The target is a DUF2635 domain-containing protein from Hyphomicrobiales, and the sequence used here may be just one domain of it. The binder, an antibody Fv, meets it at a site formed mainly by a loop near the N-terminus, a helix and the turn after that helix.

Target sequence: MKYVAAPGLRVPLPGRAGQFVPASGGIEIDPLSPYFARLVADGDLIPAPETPSKPAPAPSAREGDK

Starting design: VH: QVQLVQSGAEVKKPGSSVKVSCKASGGDLSGVTFSWVRQAPGQGLEWMGWIYLGDGSTNYAQKFQGRVIITADESSNTAYMELNSLKSEDTAVYYCAKLLRDEDEETGYIRLSGLGIWGQGTMVTVSS VL: DIVLTQTPLSLPVSLGDQASISCRSSQSLLGFFGNNYLHWYLQKPGQSPKLLIYKASNRFSGVPDRFSGSGSGTDFTLKISRVEAEDLGVYFCSQLLNYQPTTFGAGTKLELK

A model of the two together, with the target as the first chain:
């Protein structure tokens, strides 16, 4: 089963600085990985839709500057 | 600075529908997520759902699933909330609010945080 | 759904008092990256709610430093070091996890004795 970042989020890949779970298409994850299992449980990662979605815009961090 | 301006107050009969608009202006609106929250007179806050403008994704509270429709018009930066089959207990002020995004500089993680900007609210009164 | 329990529900004060409001969550709000997804709002009479504190302890833009938030996991506290007249109103805690339903505490009314 492939997973994508939830809408509006940017989720880092473990051990790969500057690389992220794609917003569309999805990736296969190791279900035994504590990293991925926790992110799925928290709702940061969701099952990829059967029909490809339009890629999300790059997230803005301007609200976080506060 | 982002501002949220909502449509005006409405008086509705039971069994009808209402559609409240929320227009966002100012700042960069790409990738904005809006929540709808209501407050019955003298009561607390109740989340209804949100919409992500980047791809139109929605998420609805279980209580409103099947009765609420949240939509957006990207060209006008306007979100809408439609509540169907109105009852007297739906009398409330309806708010739209913009979710803040927050980036962890170390990891590059971006997540949603609090409801940072709120509209002025729209009173919807349901009475016979 | 995550239940948030606020105490007290009513908090009578005199101006200049320190005030403290508690919010307890039915499950941990501590995320994998170490953030607590707990937020505080103030609603003054006749106004929309306004964000005060996000992620348990971060003051939102324009919020005076007399407001502070603390706590982790399931137990959180909002403190006002010296209550001013503009601080009166109803305080709500809220959890806002990414894809999960948002919930609010019932509110704490900060009011004059």
């Amino acid at each position: 089963m492939k997973y994508v970042a939830a809408p509006g989020l940017r989720v880092p890949l473990p051990g790969r600085a500057g690389q992220f779970v794609p917003a569309s298409g999805g990736i296969e994850i190791d279900p035994l990985s504590p990293y991925f299992a926790r992110l799925v449980a928290d709702g940061d990662l969701i099952p990829a839709p059967e029909t490809p979605s339009k890629p999300a815009p790059a997230p803005s961090a301007r609200e976080g500057d506060k | 600075q982002v501002q949220l301006v909502q449509s005006g107050a409405e008086v509705k009969k039971p069994g009808s529908s209402v559609k409240v608009s929320c227009k966002a202006s100012g700042g960069d609106l790409s990738g904005v997520t809006f929540s709808w929250v209501r407050q019955a007179p003298g009561q607390g806050l109740e989340w209804m759902g949100w919409i992500y403008l980047g791809d139109g994704s929605t998420n609805y509270a279980q209580k409103f699933q099947g009765r609420v429709i949240i939509t957006a018009d990207e060209s006008s930066n306007t979100a809408y909330m439609e509540l169907n089959s109105l009852k007297s207990e739906d009398t409330a002020v309806y708010y739209c609010a913009k979710l803040l995004r927050d980036e962890d500089e170390e990891t590059g993680y971006i997540r949603l945080s609090g409801l940072g900007i709120w509209g002025q609210g729209t009173m919807v009164t349901v009475s016979s | 759904d995550i239940v948030l329990t606020q105490t007290p529900l009513s908090l009578p004060v005199s101006l200049g008092d320190q005030a403290s409001i508690s919010c307890r969550s039915s499950q941990s709000l501590l995320g994998f990256f170490g953030n607590n997804y707990l937020h505080w709002y103030l609603q003054k009479p006749g106004q929309s709610p306004k964000l005060l504190i996000y992620k348990a302890s971060n003051r939102f833009s324009g919020v005076p430093d007399r407001f502070s938030g603390s706590g982790s996991g399931t137990d959180f506290t909002l403190k006002i070091s010296r209550v001013e007249a503009e601080d009166l109103g109803v305080y709500f805690c809220s959890q806002l996890l990414n894809y999960q339903p948002t919930t609010f505490g019932a509110g704490t009314k900060l009011e004059l004795k």

All structures and outcomes here are computational predictions, and no effect on binding has been measured by experiment. Numbering runs sequentially along each chain and follows no antibody scheme. Binder residues are marked heavy or light. Each step makes one swap in the parent sequence, meaning the best design so far.

## Step 1: light Phe60Ala

Light Phe60, in CDR-L2, makes no lasting contact with the target. What happens when its ring is cut back to alanine?

The calculated ranking hardly moves, and the parent sequence stays. Alanine makes no lasting contact either, so the ring probably contributes little to this interface.

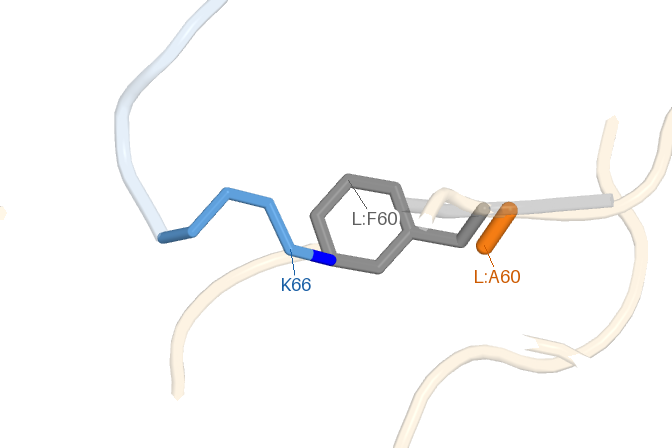
Light Phe60Ala with target Lys66, showing the old side chain in gray, the new one in orange and the target in blue. Here and below, any dashes link polar atoms that lie close in one sampled model; only those that persist from model to model count as bonds in the text.

## Step 2: heavy Tyr52Ser

Heavy Tyr52, in CDR-H2, rests against target Pro7 and Gly8. How does serine fare in its place?

The swap is disfavored by the calculation and dropped. Serine only grazes Pro7 and no longer reaches Gly8. Proline rings and exposed glycine backbone make good seats for an aromatic face, which a small hydroxyl side chain probably cannot replace.

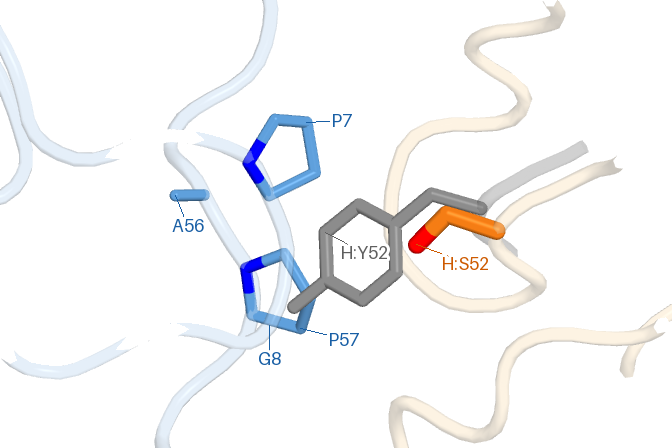
Heavy Tyr52Ser with target Pro7, Gly8, Ala56 and Pro57.

## Step 3: light Phe32Asp

In CDR-L1, light Phe32 lies against Tyr35 and Arg38 of the target helix. What does aspartate do here?

The modelled interface deteriorates, so phenylalanine stays. Aspartate loses the Tyr35 contact and merely brushes Arg38 and Leu39, forming no salt bridge. Despite the arginine, this patch seems to call for nonpolar surface, and nearby target Asp42 and Asp44 may also discourage negative charge.

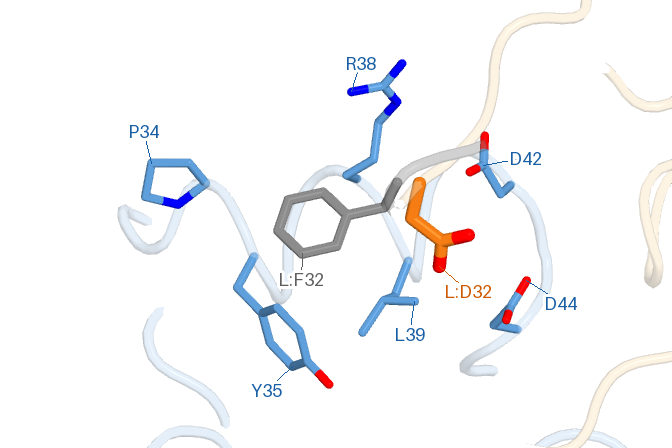
Light Phe32Asp with target Tyr35, Arg38, Leu39, Asp42 and Asp44.

## Step 4: heavy Ile110Pro

Heavy Ile110, in CDR-H3, hydrogen-bonds backbone to backbone with target Arg10 and packs against Arg10 and Pro59. What follows if it becomes proline?

The result is a large predicted loss, and the swap is discarded. The variant cannot be placed on the target with confidence, so its contacts are unknown. Proline lacks an amide hydrogen and restricts the backbone, which plausibly disrupts the pairing with Arg10.

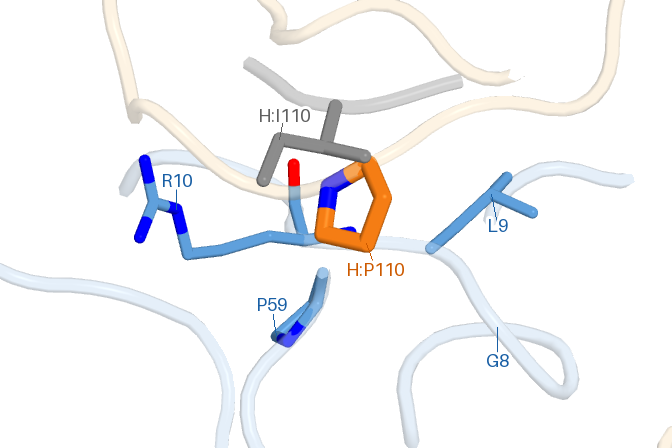
Heavy Ile110Pro, laid onto the parent's pose, with target Gly8, Leu9, Arg10 and Pro59.

## Step 5: heavy Leu112Pro

Farther along CDR-H3, heavy Leu112 sits against target Leu9. What does proline do at this position?

It is predicted to stabilize the complex, and the variant becomes the parent sequence. Proline keeps the Leu9 contact, while light Phe33 now reaches target Leu39 and light Asn98 meets target Gly43. Unlike heavy Ile110, this residue has no backbone hydrogen bond to the target to lose. The ring may therefore stiffen the loop in a useful shape while still offering nonpolar surface.

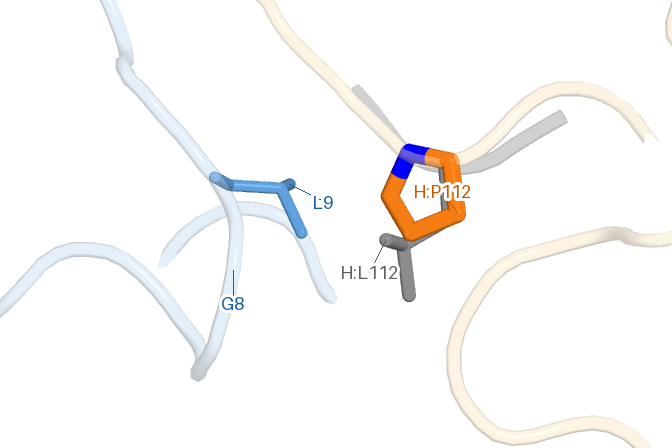
Heavy Leu112Pro with target Gly8 and Leu9.

## Step 6: heavy Asp55Ser

Heavy Asp55, in CDR-H2, just brushes target Pro7 and Lys54. How does an uncharged serine compare?

The two rank about equally, and aspartate is retained. Serine makes similarly faint contact, with target Lys54 and Ala56. The aspartate has no salt bridge to the lysine, which may be why its charge is not missed.

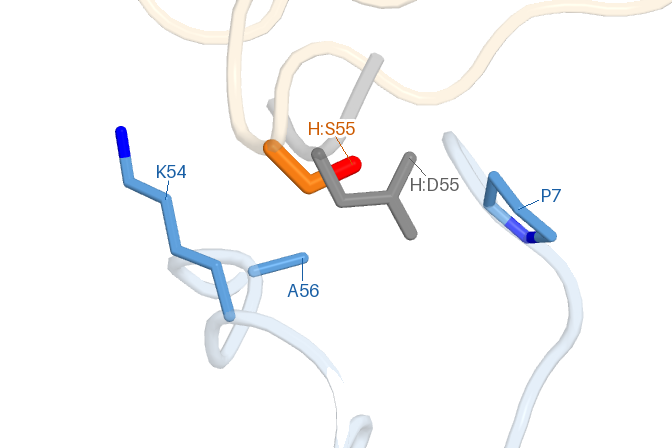
Heavy Asp55Ser with target Pro7, Lys54 and Ala56.

## Step 7: heavy Asp102Gly

Heavy Asp102 belongs to CDR-H3 but has no consistent partner on the target. What comes of replacing it with flexible glycine?

There is no clear predicted gain or loss, and the parent sequence stands. Glycine finds no partner either, but the pose shifts. Heavy Arg101 approaches the like-charged target Arg10, and heavy Lys98 loses a salt bridge to target Asp65. Both changes look costly, so the contacts do not explain the even result.

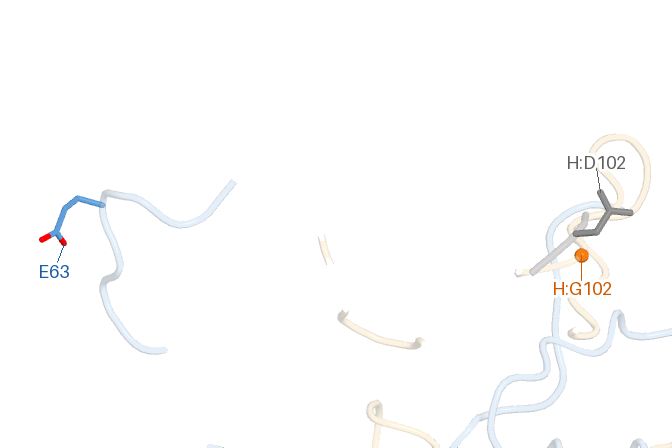
Heavy Asp102Gly with target Glu63.

## Step 8: heavy Thr107Asp

Heavy Thr107, in CDR-H3, lightly touches target Pro12 and Phe20. What is the effect of aspartate?

The variant ranks worse and is set aside. Aspartate presses against Pro12, and heavy Arg101 gains backbone hydrogen bonds to target Pro7 and Gly8. However, heavy Arg111 leaves target Leu9, and the salt bridge from heavy Lys98 to target Asp65 disappears. A carboxylate beside a nonpolar ring probably sheds water without compensation, and the rearranged loop may add to the cost.

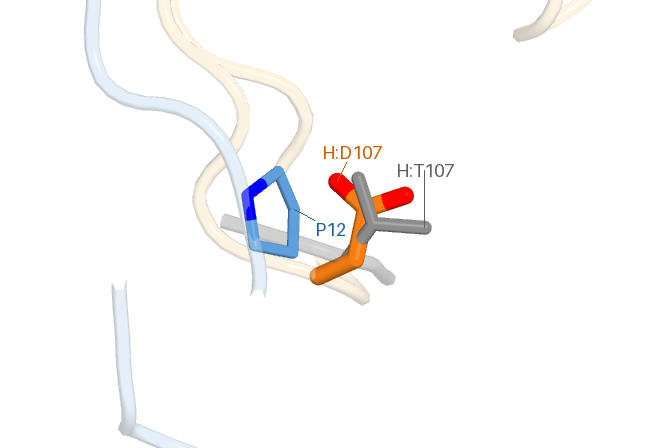
Heavy Thr107Asp with target Pro12.

## Step 9: heavy Asp55Asn

Heavy Asp55 still makes only glancing contact with target Pro7 and Lys54. How does asparagine, similar in shape but neutral, perform?

The calculation is indifferent, so the swap is not kept. Asparagine skims target Ser53 and Lys54. Together with the serine result, this suggests a peripheral position that accepts small polar residues with or without a negative charge.

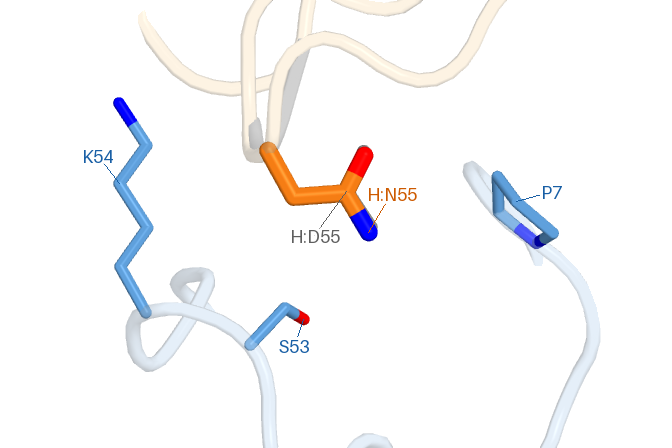
Heavy Asp55Asn with target Pro7, Ser53 and Lys54.

## Step 10: heavy Gly108Asp

The backbone of heavy Gly108, in CDR-H3, hydrogen-bonds to target Arg10. What happens when it gains an aspartate side chain?

This is predicted to destabilize the complex, and glycine remains. The hydrogen bond survives, but the new side chain lies against target Phe20 and makes no salt bridge with Arg10. A charge next to that ring may be unfavorable, or the loop may need a backbone shape that glycine adopts more easily.

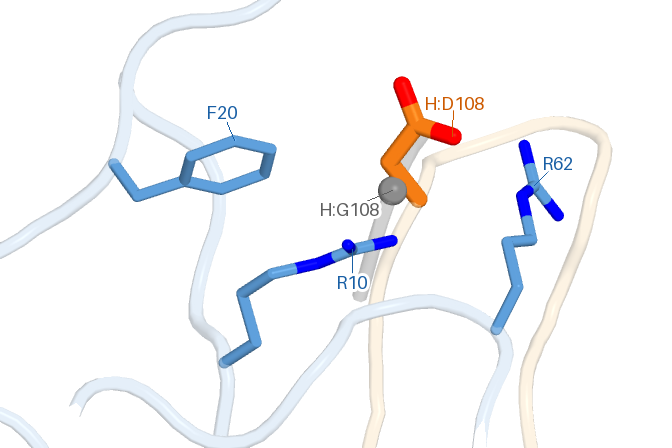
Heavy Gly108Asp with target Arg10, Phe20 and Arg62.

## Step 11: heavy Gly116Leu

Heavy Gly116, near the end of CDR-H3, has no persistent target contact. What does a bulky leucine change?

The modelled interface is about as good as before, and the parent sequence is retained. Leucine reaches Asp65 in the target's C-terminal tail, while light Asn98 loses touch with target Gly43. A nonpolar side chain probably gains little from meeting a charged residue on a tail likely to be mobile.

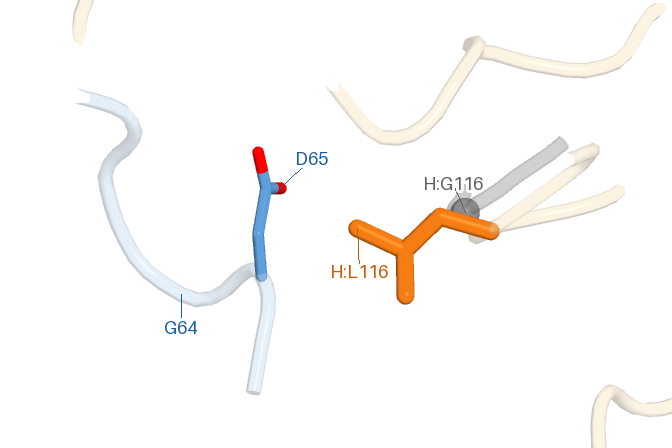
Heavy Gly116Leu with target Gly64 and Asp65.

## Step 12: heavy Arg101Thr

In the parent sequence, heavy Arg101 of CDR-H3 leans on target Pro59. How does the shorter, neutral threonine fare?

It ranks about level with arginine and is not adopted. The Pro59 contact gives way to a hydrogen bond from the threonine's backbone to target Asp65. Trading one tail contact for another seems to matter little.

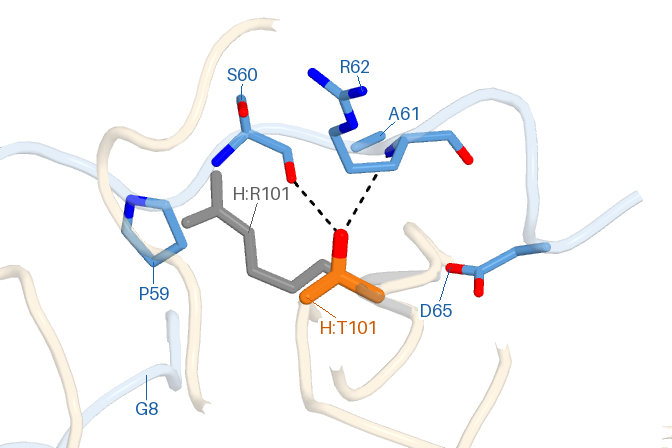
Heavy Arg101Thr with target Gly8, Pro59 and Asp65.

## Step 13: light Leu30Trp

Light Leu30, in CDR-L1, hydrogen-bonds through its backbone to target Arg38. What does tryptophan do here?

The calculation disfavors it, and leucine stays. Tryptophan has only slight contact with Arg38, and the hydrogen bond is gone. Light Asn98 trades its hydrogen bond to target Asp44 for one to the Gly43 backbone, and heavy Trp50 comes off target Pro7. Such scattered changes suggest that leucine helps shape CDR-L1, so that replacing it alters how the Fv sits.

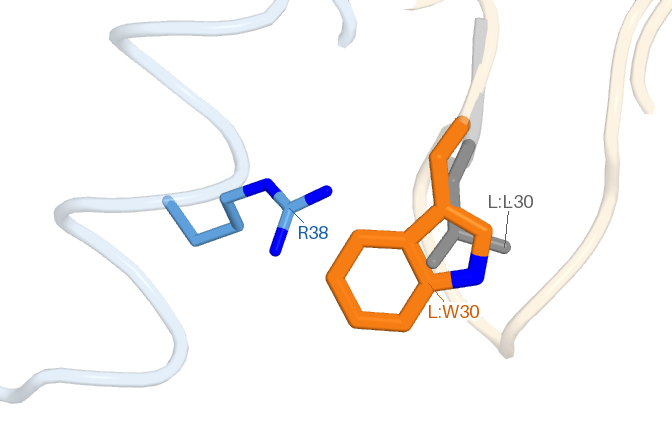
Light Leu30Trp with target Arg38.

## Step 14: heavy Tyr52Phe

Heavy Tyr52 covers target Pro7 and Gly8. What is the effect of removing only its hydroxyl?

The predicted ranking is essentially unchanged, and tyrosine is kept. Phenylalanine covers the same target residues. Since serine ranks worse and phenylalanine does not, the ring appears to be the useful part of this side chain.

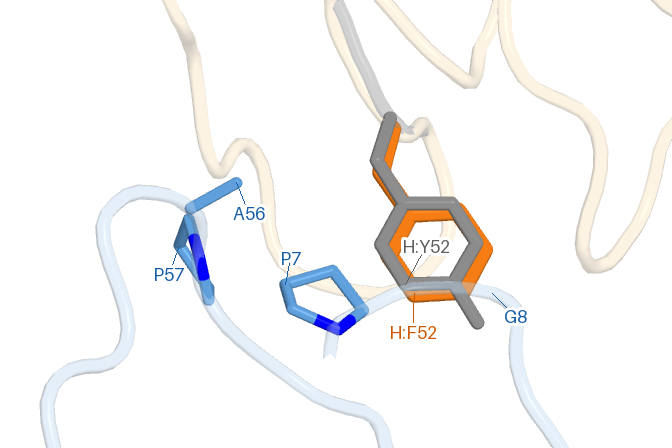
Heavy Tyr52Phe with target Pro7, Gly8, Ala56 and Pro57.

## Step 15: heavy Arg101Tyr

Heavy Arg101 still rests on target Pro59. How does an aromatic tyrosine compare?

Neither is clearly favored by the calculation, so the parent sequence stays. Tyrosine settles against target Gly8, while heavy Trp50 loses target Pro7 and heavy Lys98 loses its salt bridge to target Asp65. The changes may offset each other. With arginine, threonine and tyrosine ranking alike, this position seems to need no particular chemistry.

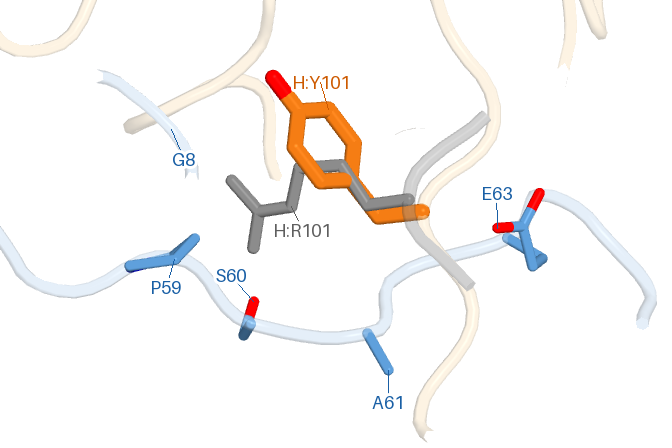
Heavy Arg101Tyr with target Gly8, Pro59 and Glu63.

## Step 16: light Leu96Asn

Light Leu96, in CDR-L3, makes no sustained contact with the target. What happens when it becomes a polar asparagine?

The modelled interface improves, and this variant becomes the parent sequence. Asparagine has no sustained target contact either, so direct contacts do not explain the gain. It might influence the shape of the loop that presents light Asn98 and Tyr99 to the target.

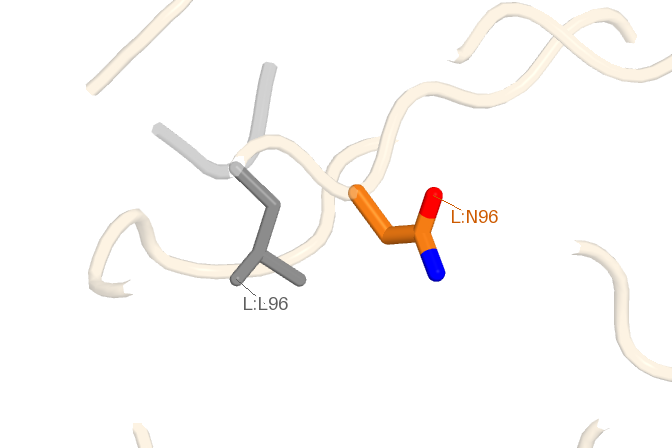
Light Leu96Asn, with no target residue close enough to be drawn.

## Step 17: light Leu30Val

In the current parent sequence, light Leu30 only grazes target Arg38. How does the smaller, branched valine perform?

The swap brings a predicted loss and is dropped. Valine grazes Arg38 too, but light Phe33 loses its contact with target Leu39. Both a larger and a smaller replacement rank worse, which suggests that leucine's shape supports the loop carrying light Phe32 and Phe33.

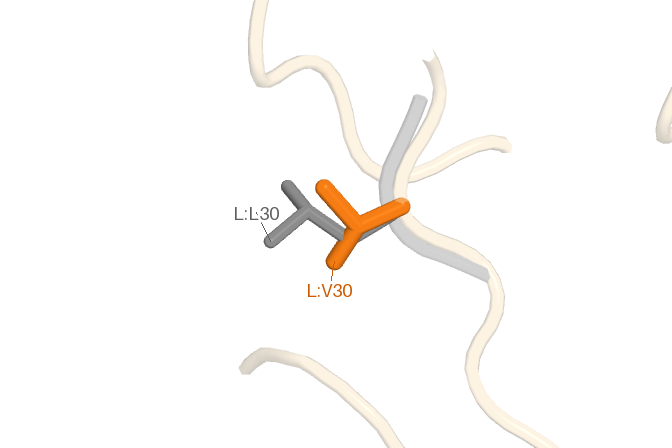
Light Leu30Val, with the old binder laid onto the new pose and no target residue near enough to be drawn.

## The resulting design

The best design carries heavy Leu112Pro and light Leu96Asn. It ranks far better than the starting design in the calculation, and its predicted interface is moderately confident.

Final design: VH: QVQLVQSGAEVKKPGSSVKVSCKASGGDLSGVTFSWVRQAPGQGLEWMGWIYLGDGSTNYAQKFQGRVIITADESSNTAYMELNSLKSEDTAVYYCAKLLRDEDEETGYIRPSGLGIWGQGTMVTVSS VL: DIVLTQTPLSLPVSLGDQASISCRSSQSLLGFFGNNYLHWYLQKPGQSPKLLIYKASNRFSGVPDRFSGSGSGTDFTLKISRVEAEDLGVYFCSQNLNYQPTTFGAGTKLELK

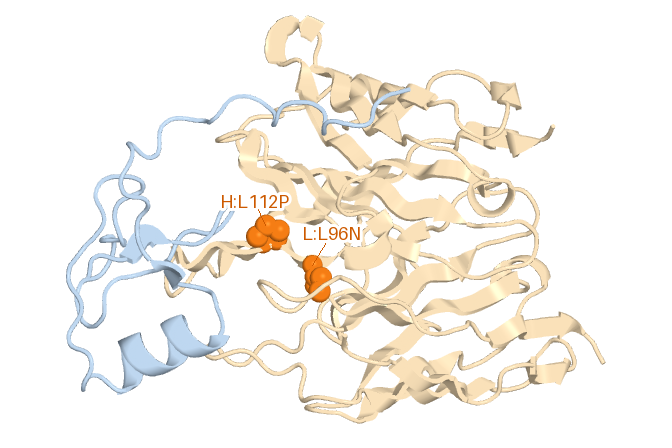
The whole final complex, with the target in pale blue, the binder in pale orange and the side chains that differ from the start as orange spheres.

## What the target wants from a binder

Along the target loop from Pro7 to Pro12, the predictions favor backbone pairing flanked by close packing. Heavy Gly108 and Ile110 hydrogen-bond to target Arg10 and are best left as they are. Heavy 52 needs an aromatic ring, tyrosine or phenylalanine, over target Pro7 and Gly8. Proline is favored at heavy 112, against target Gly8 and Leu9.

On the helix, the predictions favor nonpolar rings. Light Phe32 and Phe33 together cover target Tyr35, Arg38 and Leu39, with leucine preferred nearby at light 30. Asparagine is favored over leucine at light 96, apparently through an indirect effect.

Other contacts in the final model are not tested by any swap. Heavy Glu103 forms a salt bridge with target Arg10, heavy Tyr109 and light Asn98 hydrogen-bond to target Asp44, and heavy Trp50 packs against target Pro7.

Changes at heavy 55, 101, 102 and 116 or light 60 make little predicted difference, and new contacts with the target's tail bring no clear gain. The predictions argue against aspartate beside the target's nonpolar patches, at light 32 or heavy 107 and 108, and most strongly against proline at heavy 110, where the backbone pairs with target Arg10.